Substitutions in an antibody Fv modelled against a bacterial STAS/SEC14 domain-containing protein

Target sequence: MYSLEETSYGYRVKLEGHLQRDDAGALLIEVRAVIRPRGAAFAVLMDLRSSRALPAETQDILRAAIVHFKTAGMERNACILDSAIAALQARRLAREAGVAAGTRTIDVSNQPDWERVALDWLVRAIDPDLN

Starting Fv sequence: VH: QVQLQQSGPGLVKPSGTLSLTCAVSGASIKLSDHFSWVRQSPGRGLEWIGGIFSVGFAYYSPSLKSRVTMSVDQPKNQFSLHLTSVTAADTAVYYCARRDFYGLYWGQGTLVTVSS VL: DIQLTQSPSSLSVSVGDRVTITCRASQAIGDDLAWYQQKPGKAPKLLLYAADKLESGVPSRFSGSGSGTDFTLTISSLQPEDFATYYCQHSSKLIFFGGGTKVEIK

Structure prediction before any mutation:
Amino acid sequence: MYSLEETSYGYRVKLEGHLQRDDAGALLIEVRAVIRPRGAAFAVLMDLRSSRALPAETQDILRAAIVHFKTAGMERNACILDSAIAALQARRLAREAGVAAGTRTIDVSNQPDWERVALDWLVRAIDPDLN
Amino acid sequence: QVQLQQSGPGLVKPSGTLSLTCAVSGASIKLSDHFSWVRQSPGRGLEWIGGIFSVGFAYYSPSLKSRVTMSVDQPKNQFSLHLTSVTAADTAVYYCARRDFYGLYWGQGTLVTVSS
Amino acid sequence: DIQLTQSPSSLSVSVGDRVTITCRASQAIGDDLAWYQQKPGKAPKLLLYAADKLESGVPSRFSGSGSGTDFTLTISSLQPEDFATYYCQHSSKLIFFGGGTKVEIK
Repeated sequence: MYSLEETSYGYRVKLEGHLQRDDAGALLIEVRAVIRPRGAAFAVLMDLRSSRALPAETQDILRAAIVHFKTAGMERNACILDSAIAALQARRLAREAGVAAGTRTIDVSNQPDWERVALDWLVRAIDPDLN
Repeated sequence: QVQLQQSGPGLVKPSGTLSLTCAVSGASIKLSDHFSWVRQSPGRGLEWIGGIFSVGFAYYSPSLKSRVTMSVDQPKNQFSLHLTSVTAADTAVYYCARRDFYGLYWGQGTLVTVSS
Repeated sequence: DIQLTQSPSSLSVSVGDRVTITCRASQAIGDDLAWYQQKPGKAPKLLLYAADKLESGVPSRFSGSGSGTDFTLTISSLQPEDFATYYCQHSSKLIFFGGGTKVEIK
């Protein structure tokens, strides 16, 4: 399952469970349809805390969606997750999509203040990886 | 500049399968690429058939969904259309197109006639 | 399912005339409307996108307006190369086309 919501800074995407190929495809179609360049930059929060391991073909579709966000004007994104394995996957997808510089992973298991940390990055460009 | 070149037979028998290929030149097919097929006939005008993302995920017009498939061959830098169980109503000029945020950038078109 | 209704279906006009073509959507589509020009035997060519944005290389005599359901393509002073058929298009998840407007010499 997925959800896509508009926010004051851009968008929030949530992935839940074992995202199937058709669910990832539906997300890609929706992202393409509703998110287009309007001249203003925006940011994205990726809530991955309820996500399970993804098959390779689903990862490819999600990578295409990330590239679409970048092309449409995404400057920064924050990936909210709960394991080191999920963080490695998110960082790999971000590198492959060409958005590594604007992507930060936040592991909620060792960052209880994760929402403030994420919003500081998304809105104010306060880098959680410094210090 | 990306350019599209279509190929495929211009004559198909009723109940047969229409098959067309679109070759992409000027650039390799990239992860962000999104393609479509559109057809045009005097009685129906322009009709979108379906779209396909370069990752191989395709989706189709509801009216044609049961008869259409699309695919991408990234090594050959090509994408393809297959329409089954054709009738005379499927006679049209078929266009491939690259789709971006702005709109469609079209190939040259292929007239396909369905005739016995 | 969205229908785009263009009017008029054809126009007889002279070089130098101001030409106005309309496209009406069966439901609100924001500004997600494109316009195409098609000459006989050729593929359609993108003119405008997002209702009012000119595609690169399109002459400034072409302009677009509208949002919601009612959209307009205007040619401020028709040139000989502008005799063609014009189509509107809505693009979101699916793609829908108008029926076309043929602009021909009087």

The site comprised helical target residues from R21 to A33 and from D60 to A72, together with loop residues I35, R36 and P37. Numbering is sequential along each chain, and antibody residues are marked heavy or light; all others belong to the target. Every structure was computed, and every effect on binding was inferred from those models rather than measured. Each mutant was built on, and compared with, the running best.

The predicted outcome of heavy S32T/G56R/R99N/D100N for engagement of the target was a loss. Heavy T32 still touched V67, and heavy R56 and N99 kept the backbone hydrogen bonds to R21 and R32, respectively. Heavy N100, however, lost the aspartate's backbone bond to R32. That loss, or the new positive charge near R21, may have outweighed removing like charge beside R32. The starting design was retained.

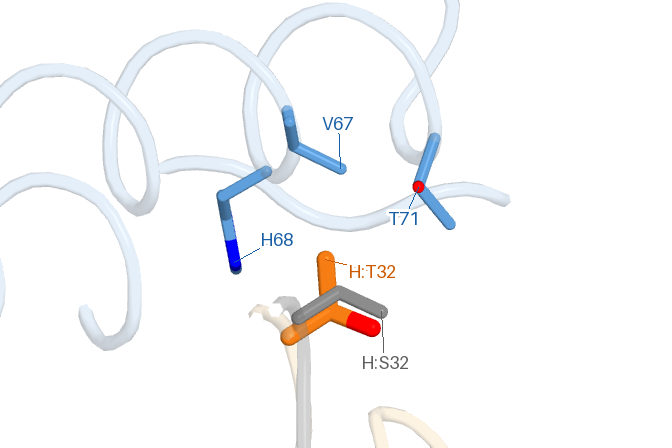
Heavy S32T with target V67, H68 and T71; in close-ups, the old side chain is gray, the new one orange and target residues blue. The close-ups each come from a single predicted structure, whose polar contacts are dashed; the description keeps to bonds found in a majority of the models.

For this binder, heavy G103A was predicted to help binding, and it was carried forward. Neither residue at this CDR-H3 position touched the target consistently, and heavy F57 lost its contact with I29, so the contacts did not explain the gain. Alanine restricts the backbone more than glycine and may have steadied the loop.

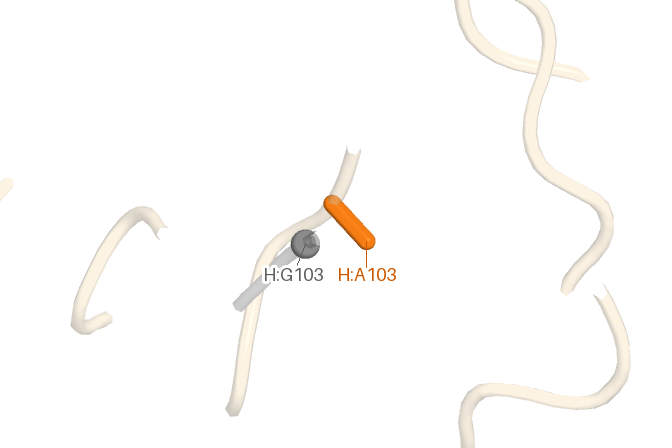
Heavy G103A, with no target residue near enough to be drawn.

With heavy L31M in place, the binder appeared to match the running best in the models. Methionine lay against R63 and A64, as leucine had, suggesting that this CDR-H1 position accepted either nonpolar side chain. Leucine was kept.

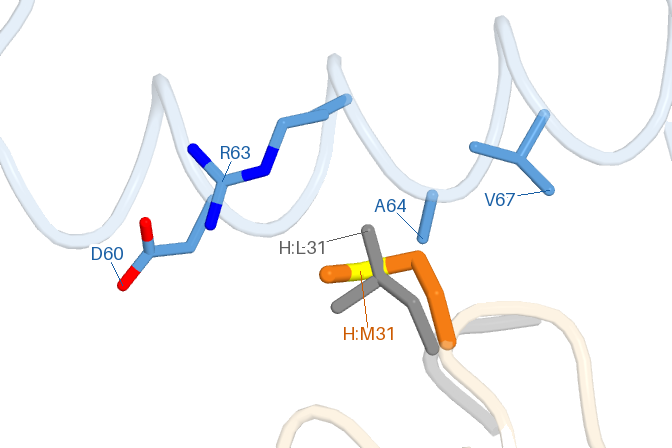
Heavy L31M with target D60, R63, A64 and V67.

The heavy K30G/R99L mutant was expected to bind the target better and became the running best. Heavy position 30 made no lasting contact in either form. In CDR-H3, heavy R99 had formed a backbone hydrogen bond to R32 while holding its own positive charge close by; leucine gave nonpolar contact with R32 instead. Heavy L31 regained V67, which it had touched in the starting design, heavy S32 reached H68, and light S92 gained a backbone bond to R32. Replacing repulsion with packing was a plausible cause, although neither substitution was tested alone.

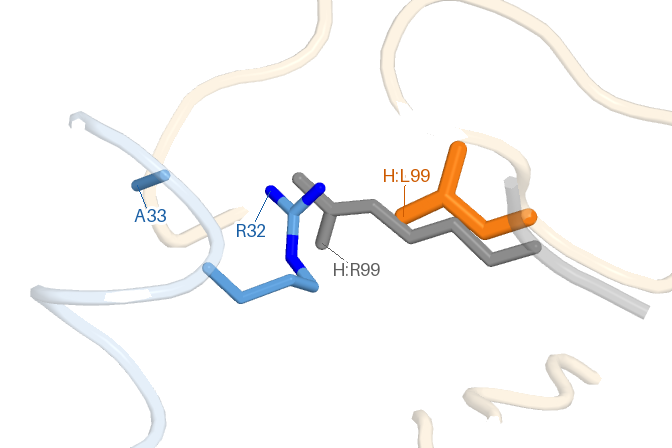
Heavy R99L with target R32 and A33.

The modelled binding of the heavy L31I/S32A mutant paralleled that of the running best, which was retained. Isoleucine preserved the contacts with R63, A64 and V67, while alanine kept V67 and H68 and added A64. The serine hydroxyl thus seemed dispensable against this largely nonpolar helix face.

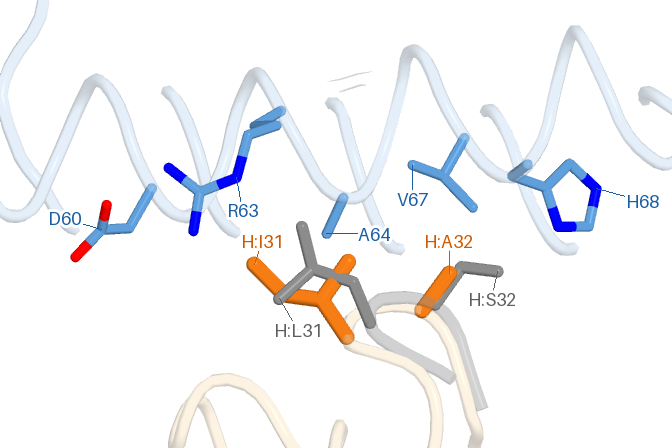
Heavy L31I/S32A with target D60, R63, A64, V67 and H68.

In the presence of heavy F101E and light S91Y, predicted binding appeared diminished, and both were discarded. The ring of heavy F101 in CDR-H3 had nestled among R36, P37, H68, T71 and A72. Glutamate kept P37 and made a backbone hydrogen bond to R36 but gave up the helical contacts, as might be expected of a charged group replacing an aromatic ring. In CDR-L3, light Y91 retained the backbone bond to R36 but lost the serine's hydrogen bond to R32. Heavy L31 and S32 also withdrew from V67. Either substitution could have contributed.

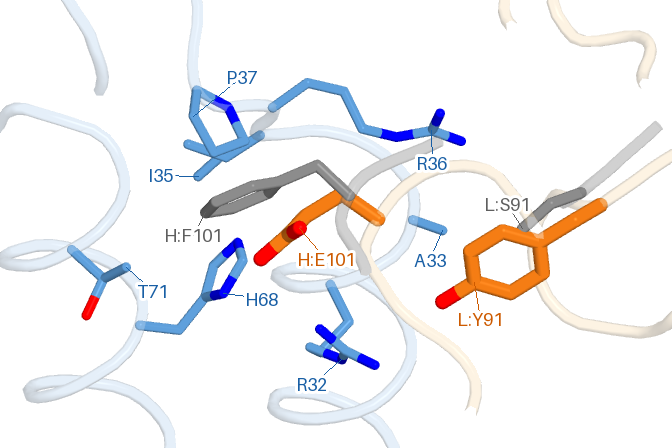
Heavy F101E and light S91Y with target R32, A33, I35, R36, P37, H68 and T71.

The computed outcome of heavy L31M with light S91D was essentially no change, and the pair was not kept. Methionine again reproduced the leucine contacts. Light D91 formed salt bridges with R32 and R36, a good charge match that brought no evident benefit, perhaps because stripping water from the carboxylate offset the attraction.

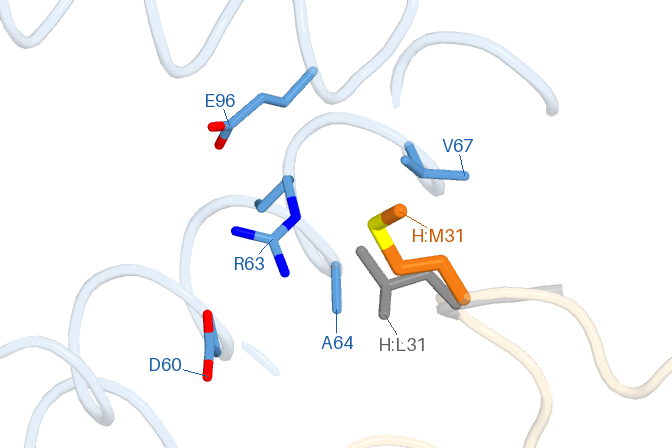
Heavy L31M with target D60, R63, A64, V67 and E96.

For this binder, heavy F57Y was predicted to be binding-neutral and was set aside. The CDR-H2 ring still rested against R21, G25 and I61, and tyrosine added contact and a hydrogen bond with D22. Heavy L31 meanwhile lost V67. The hydroxyl was accommodated, but its bond alone did not appear to confer an advantage.

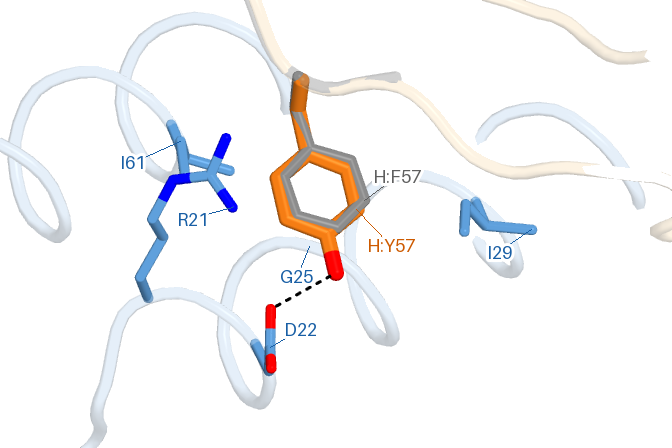
Heavy F57Y with target R21, D22, G25, I29 and I61.

With light D32N/S92A in place, the modelled binder appeared level with the running best, which stood. Light D32 in CDR-L1 gave up its salt bridge with R36, and light S92 its backbone bond to R32; both replacements merely grazed A33. Several other contacts lapsed, including the bond from heavy Y102 to the P37 backbone. However, light D31 took up a salt bridge with R36 and light S91 a backbone bond to R32, so neighbouring residues may have compensated.

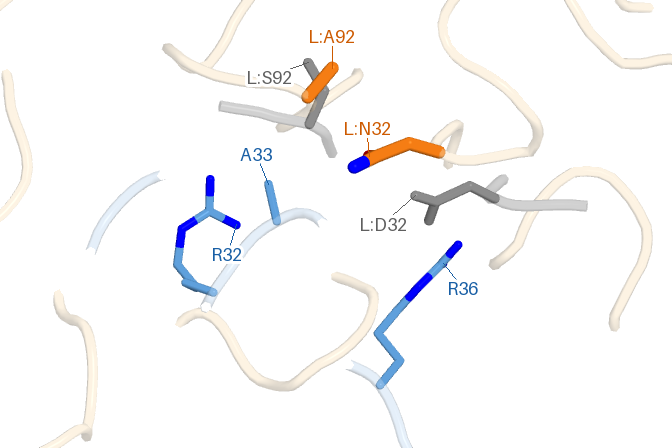
Light D32N/S92A with target R32, A33 and R36.

The mutant combining heavy L31N and light S91Y was expected to bind the target far worse and was discarded. Where leucine had covered R63, A64 and V67, the polar asparagine only brushed A64. Light Y91 again lacked the hydrogen bond to R32, and heavy S32, V55 and L99 lost packing against H68, A64 and R32, respectively. The tolerance of methionine and isoleucine suggested that heavy position 31 needed nonpolar bulk, but light S91Y had now appeared in two weakened mutants and might share responsibility.

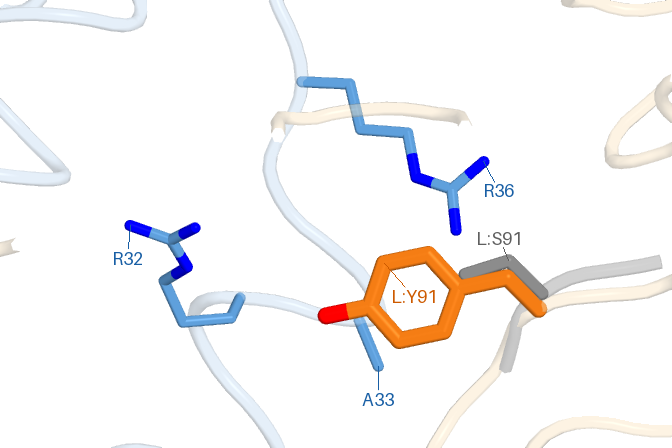
Light S91Y with target R32, A33 and R36.

Predicted binding of the light S92R mutant was comparable to that of the running best, and serine was kept. Arginine made only glancing contact with R32 and A33. The backbone bonds from light position 92 to R32 and from light S91 to R36 both disappeared, suggesting that neither was essential.

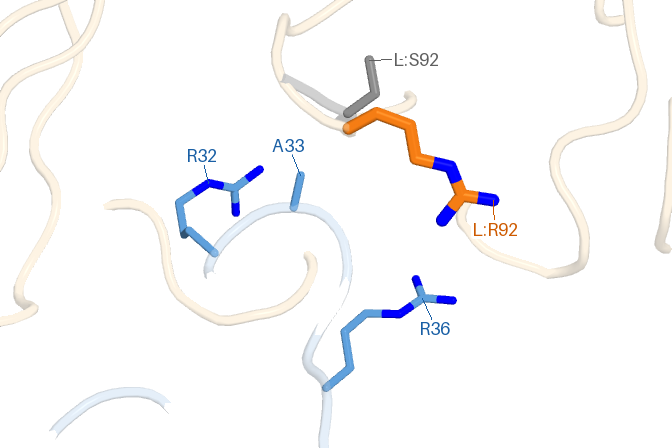
Light S92R with target R32, A33 and R36.

In the presence of heavy F57L/F101I, computed binding appeared greatly diminished, and the mutant was dropped. Heavy L57 kept G25 but shifted from R21 and I61 toward L28 and I29. Heavy I101 retained most of the phenylalanine's partners but no longer reached T71. Smaller aliphatic side chains probably could not replace the broad ring surfaces, although the two effects were not separated.

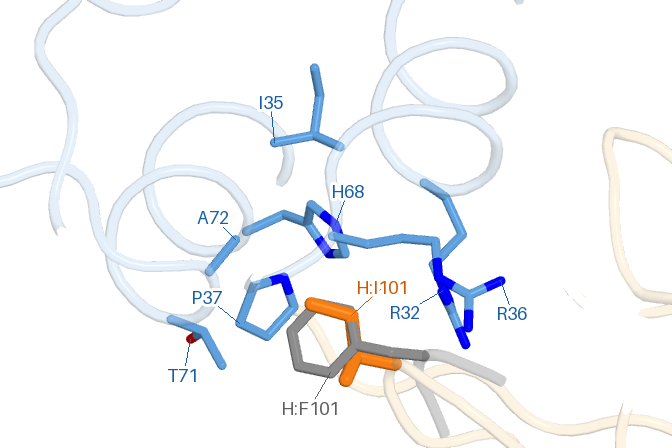
Heavy F101I with target R32, I35, R36, P37, H68, T71 and A72.

The predicted outcome of heavy L31I/S32A/F57Y with light D32E was an improvement, and all four were carried forward. The heavy substitutions repeated their earlier contacts, including heavy A32 with A64 and heavy Y57 with D22. The longer light E32 preserved the salt bridge with R36 and also lay against that residue. Light D31 gained a salt bridge to R36, while light S91 lost its backbone bond there. Because the heavy substitutions had been neutral earlier, the gain may have come from light D32E or from small effects adding up; light D32E was never tested alone.

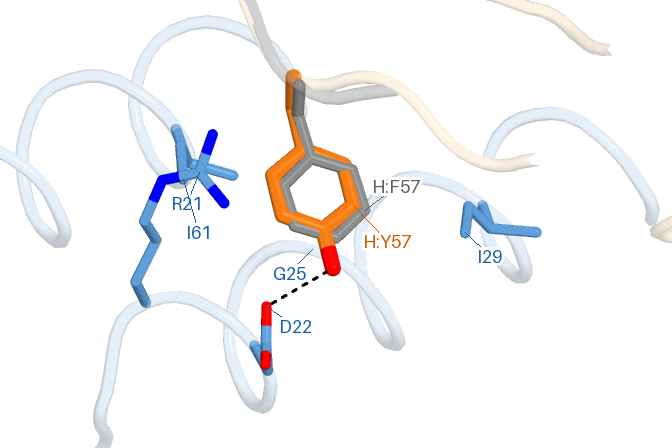
Heavy F57Y with target R21, D22, G25, I29 and I61.

For this binder, heavy A32G/F53S/F101L/Y102F was predicted to hinder binding severely and was not kept. No reliable binding arrangement emerged, so new contacts could not be assigned. In the running best, heavy A32 had met A64, V67 and H68; heavy F53 had covered L28, I29 and R32; heavy F101 had bridged the loop and helix; and heavy Y102 had touched R36 and hydrogen-bonded to the P37 backbone. Removing two rings, a methyl group and a hydroxyl together presumably left too little complementary surface.

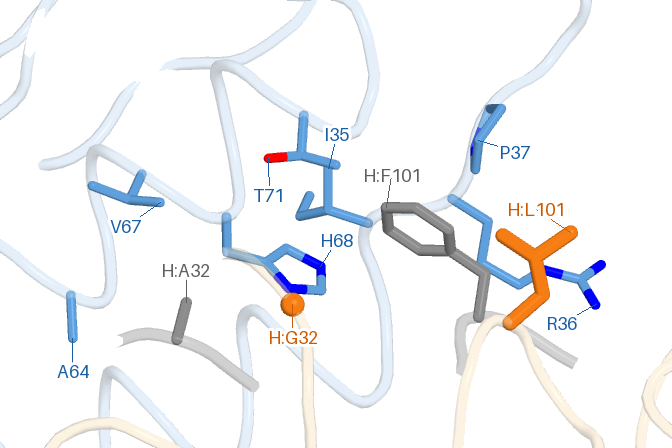
Heavy F101L and A32G, laid onto the earlier design's pose, with target I35, R36, P37, A64, V67, H68 and T71.

With heavy F53L in place, the binder appeared to fall far short of the running best in the models, and phenylalanine was kept. Leucine at this CDR-H2 position held L28 but lost I29 and R32. Heavy A32, V55 and Y57 lost H68, A64 and R21, respectively, and new backbone bonds to R32 and R21 did not compensate. This single substitution suggested that hydrophobicity alone was insufficient, and that the ring's reach and flat face mattered.

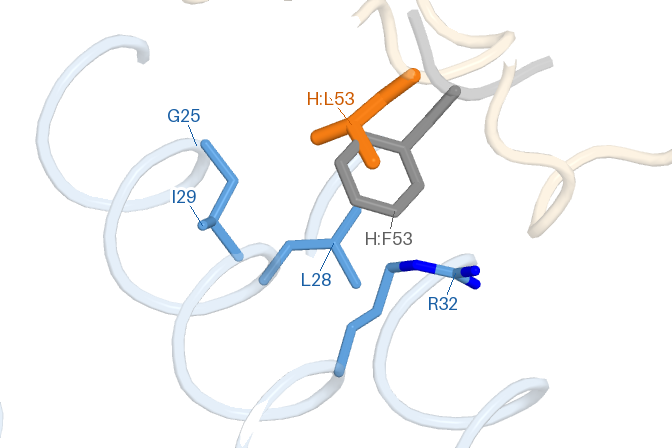
Heavy F53L with target G25, L28, I29 and R32.

The best design overall carried heavy K30G/L31I/S32A/F57Y/R99L/G103A and light D32E, and was predicted to bind far better than the starting Fv.

Final Fv sequence: VH: QVQLQQSGPGLVKPSGTLSLTCAVSGASIGIADHFSWVRQSPGRGLEWIGGIFSVGYAYYSPSLKSRVTMSVDQPKNQFSLHLTSVTAADTAVYYCARLDFYALYWGQGTLVTVSS VL: DIQLTQSPSSLSVSVGDRVTITCRASQAIGDELAWYQQKPGKAPKLLLYAADKLESGVPSRFSGSGSGTDFTLTISSLQPEDFATYYCQHSSKLIFFGGGTKVEIK

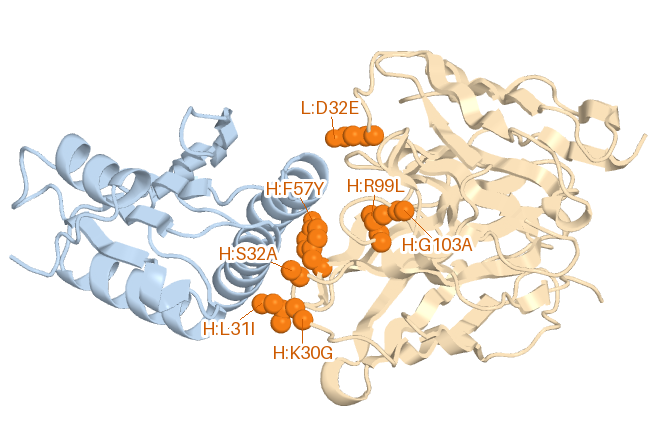
The final complex, with the target pale blue, the binder pale orange and side chains that differ from the start as orange spheres.

Overall, the predictions favored an interface carried by heavy-chain aromatic residues. The clearest case was heavy F53 over L28, I29 and R32. Combined mutants also pointed to phenylalanine at heavy 101, between R36/P37 and H68/T71/A72, and to a ring at heavy 57, where phenylalanine and tyrosine both served beside R21, G25 and I61. The helix face from R63 to H68 suited leucine, isoleucine or methionine at heavy 31 and a small serine or alanine at heavy 32. The favored designs placed leucine rather than arginine at heavy 99 beside R32, acidic residues at light 31 and 32 beside R36, and alanine at heavy 103 away from direct contact. The models argued against shrinking the aromatic side chains and, less conclusively, against asparagine at heavy 31, glutamate at heavy 101 and tyrosine at light 91. An added salt bridge or hydrogen bond did not by itself improve predicted binding.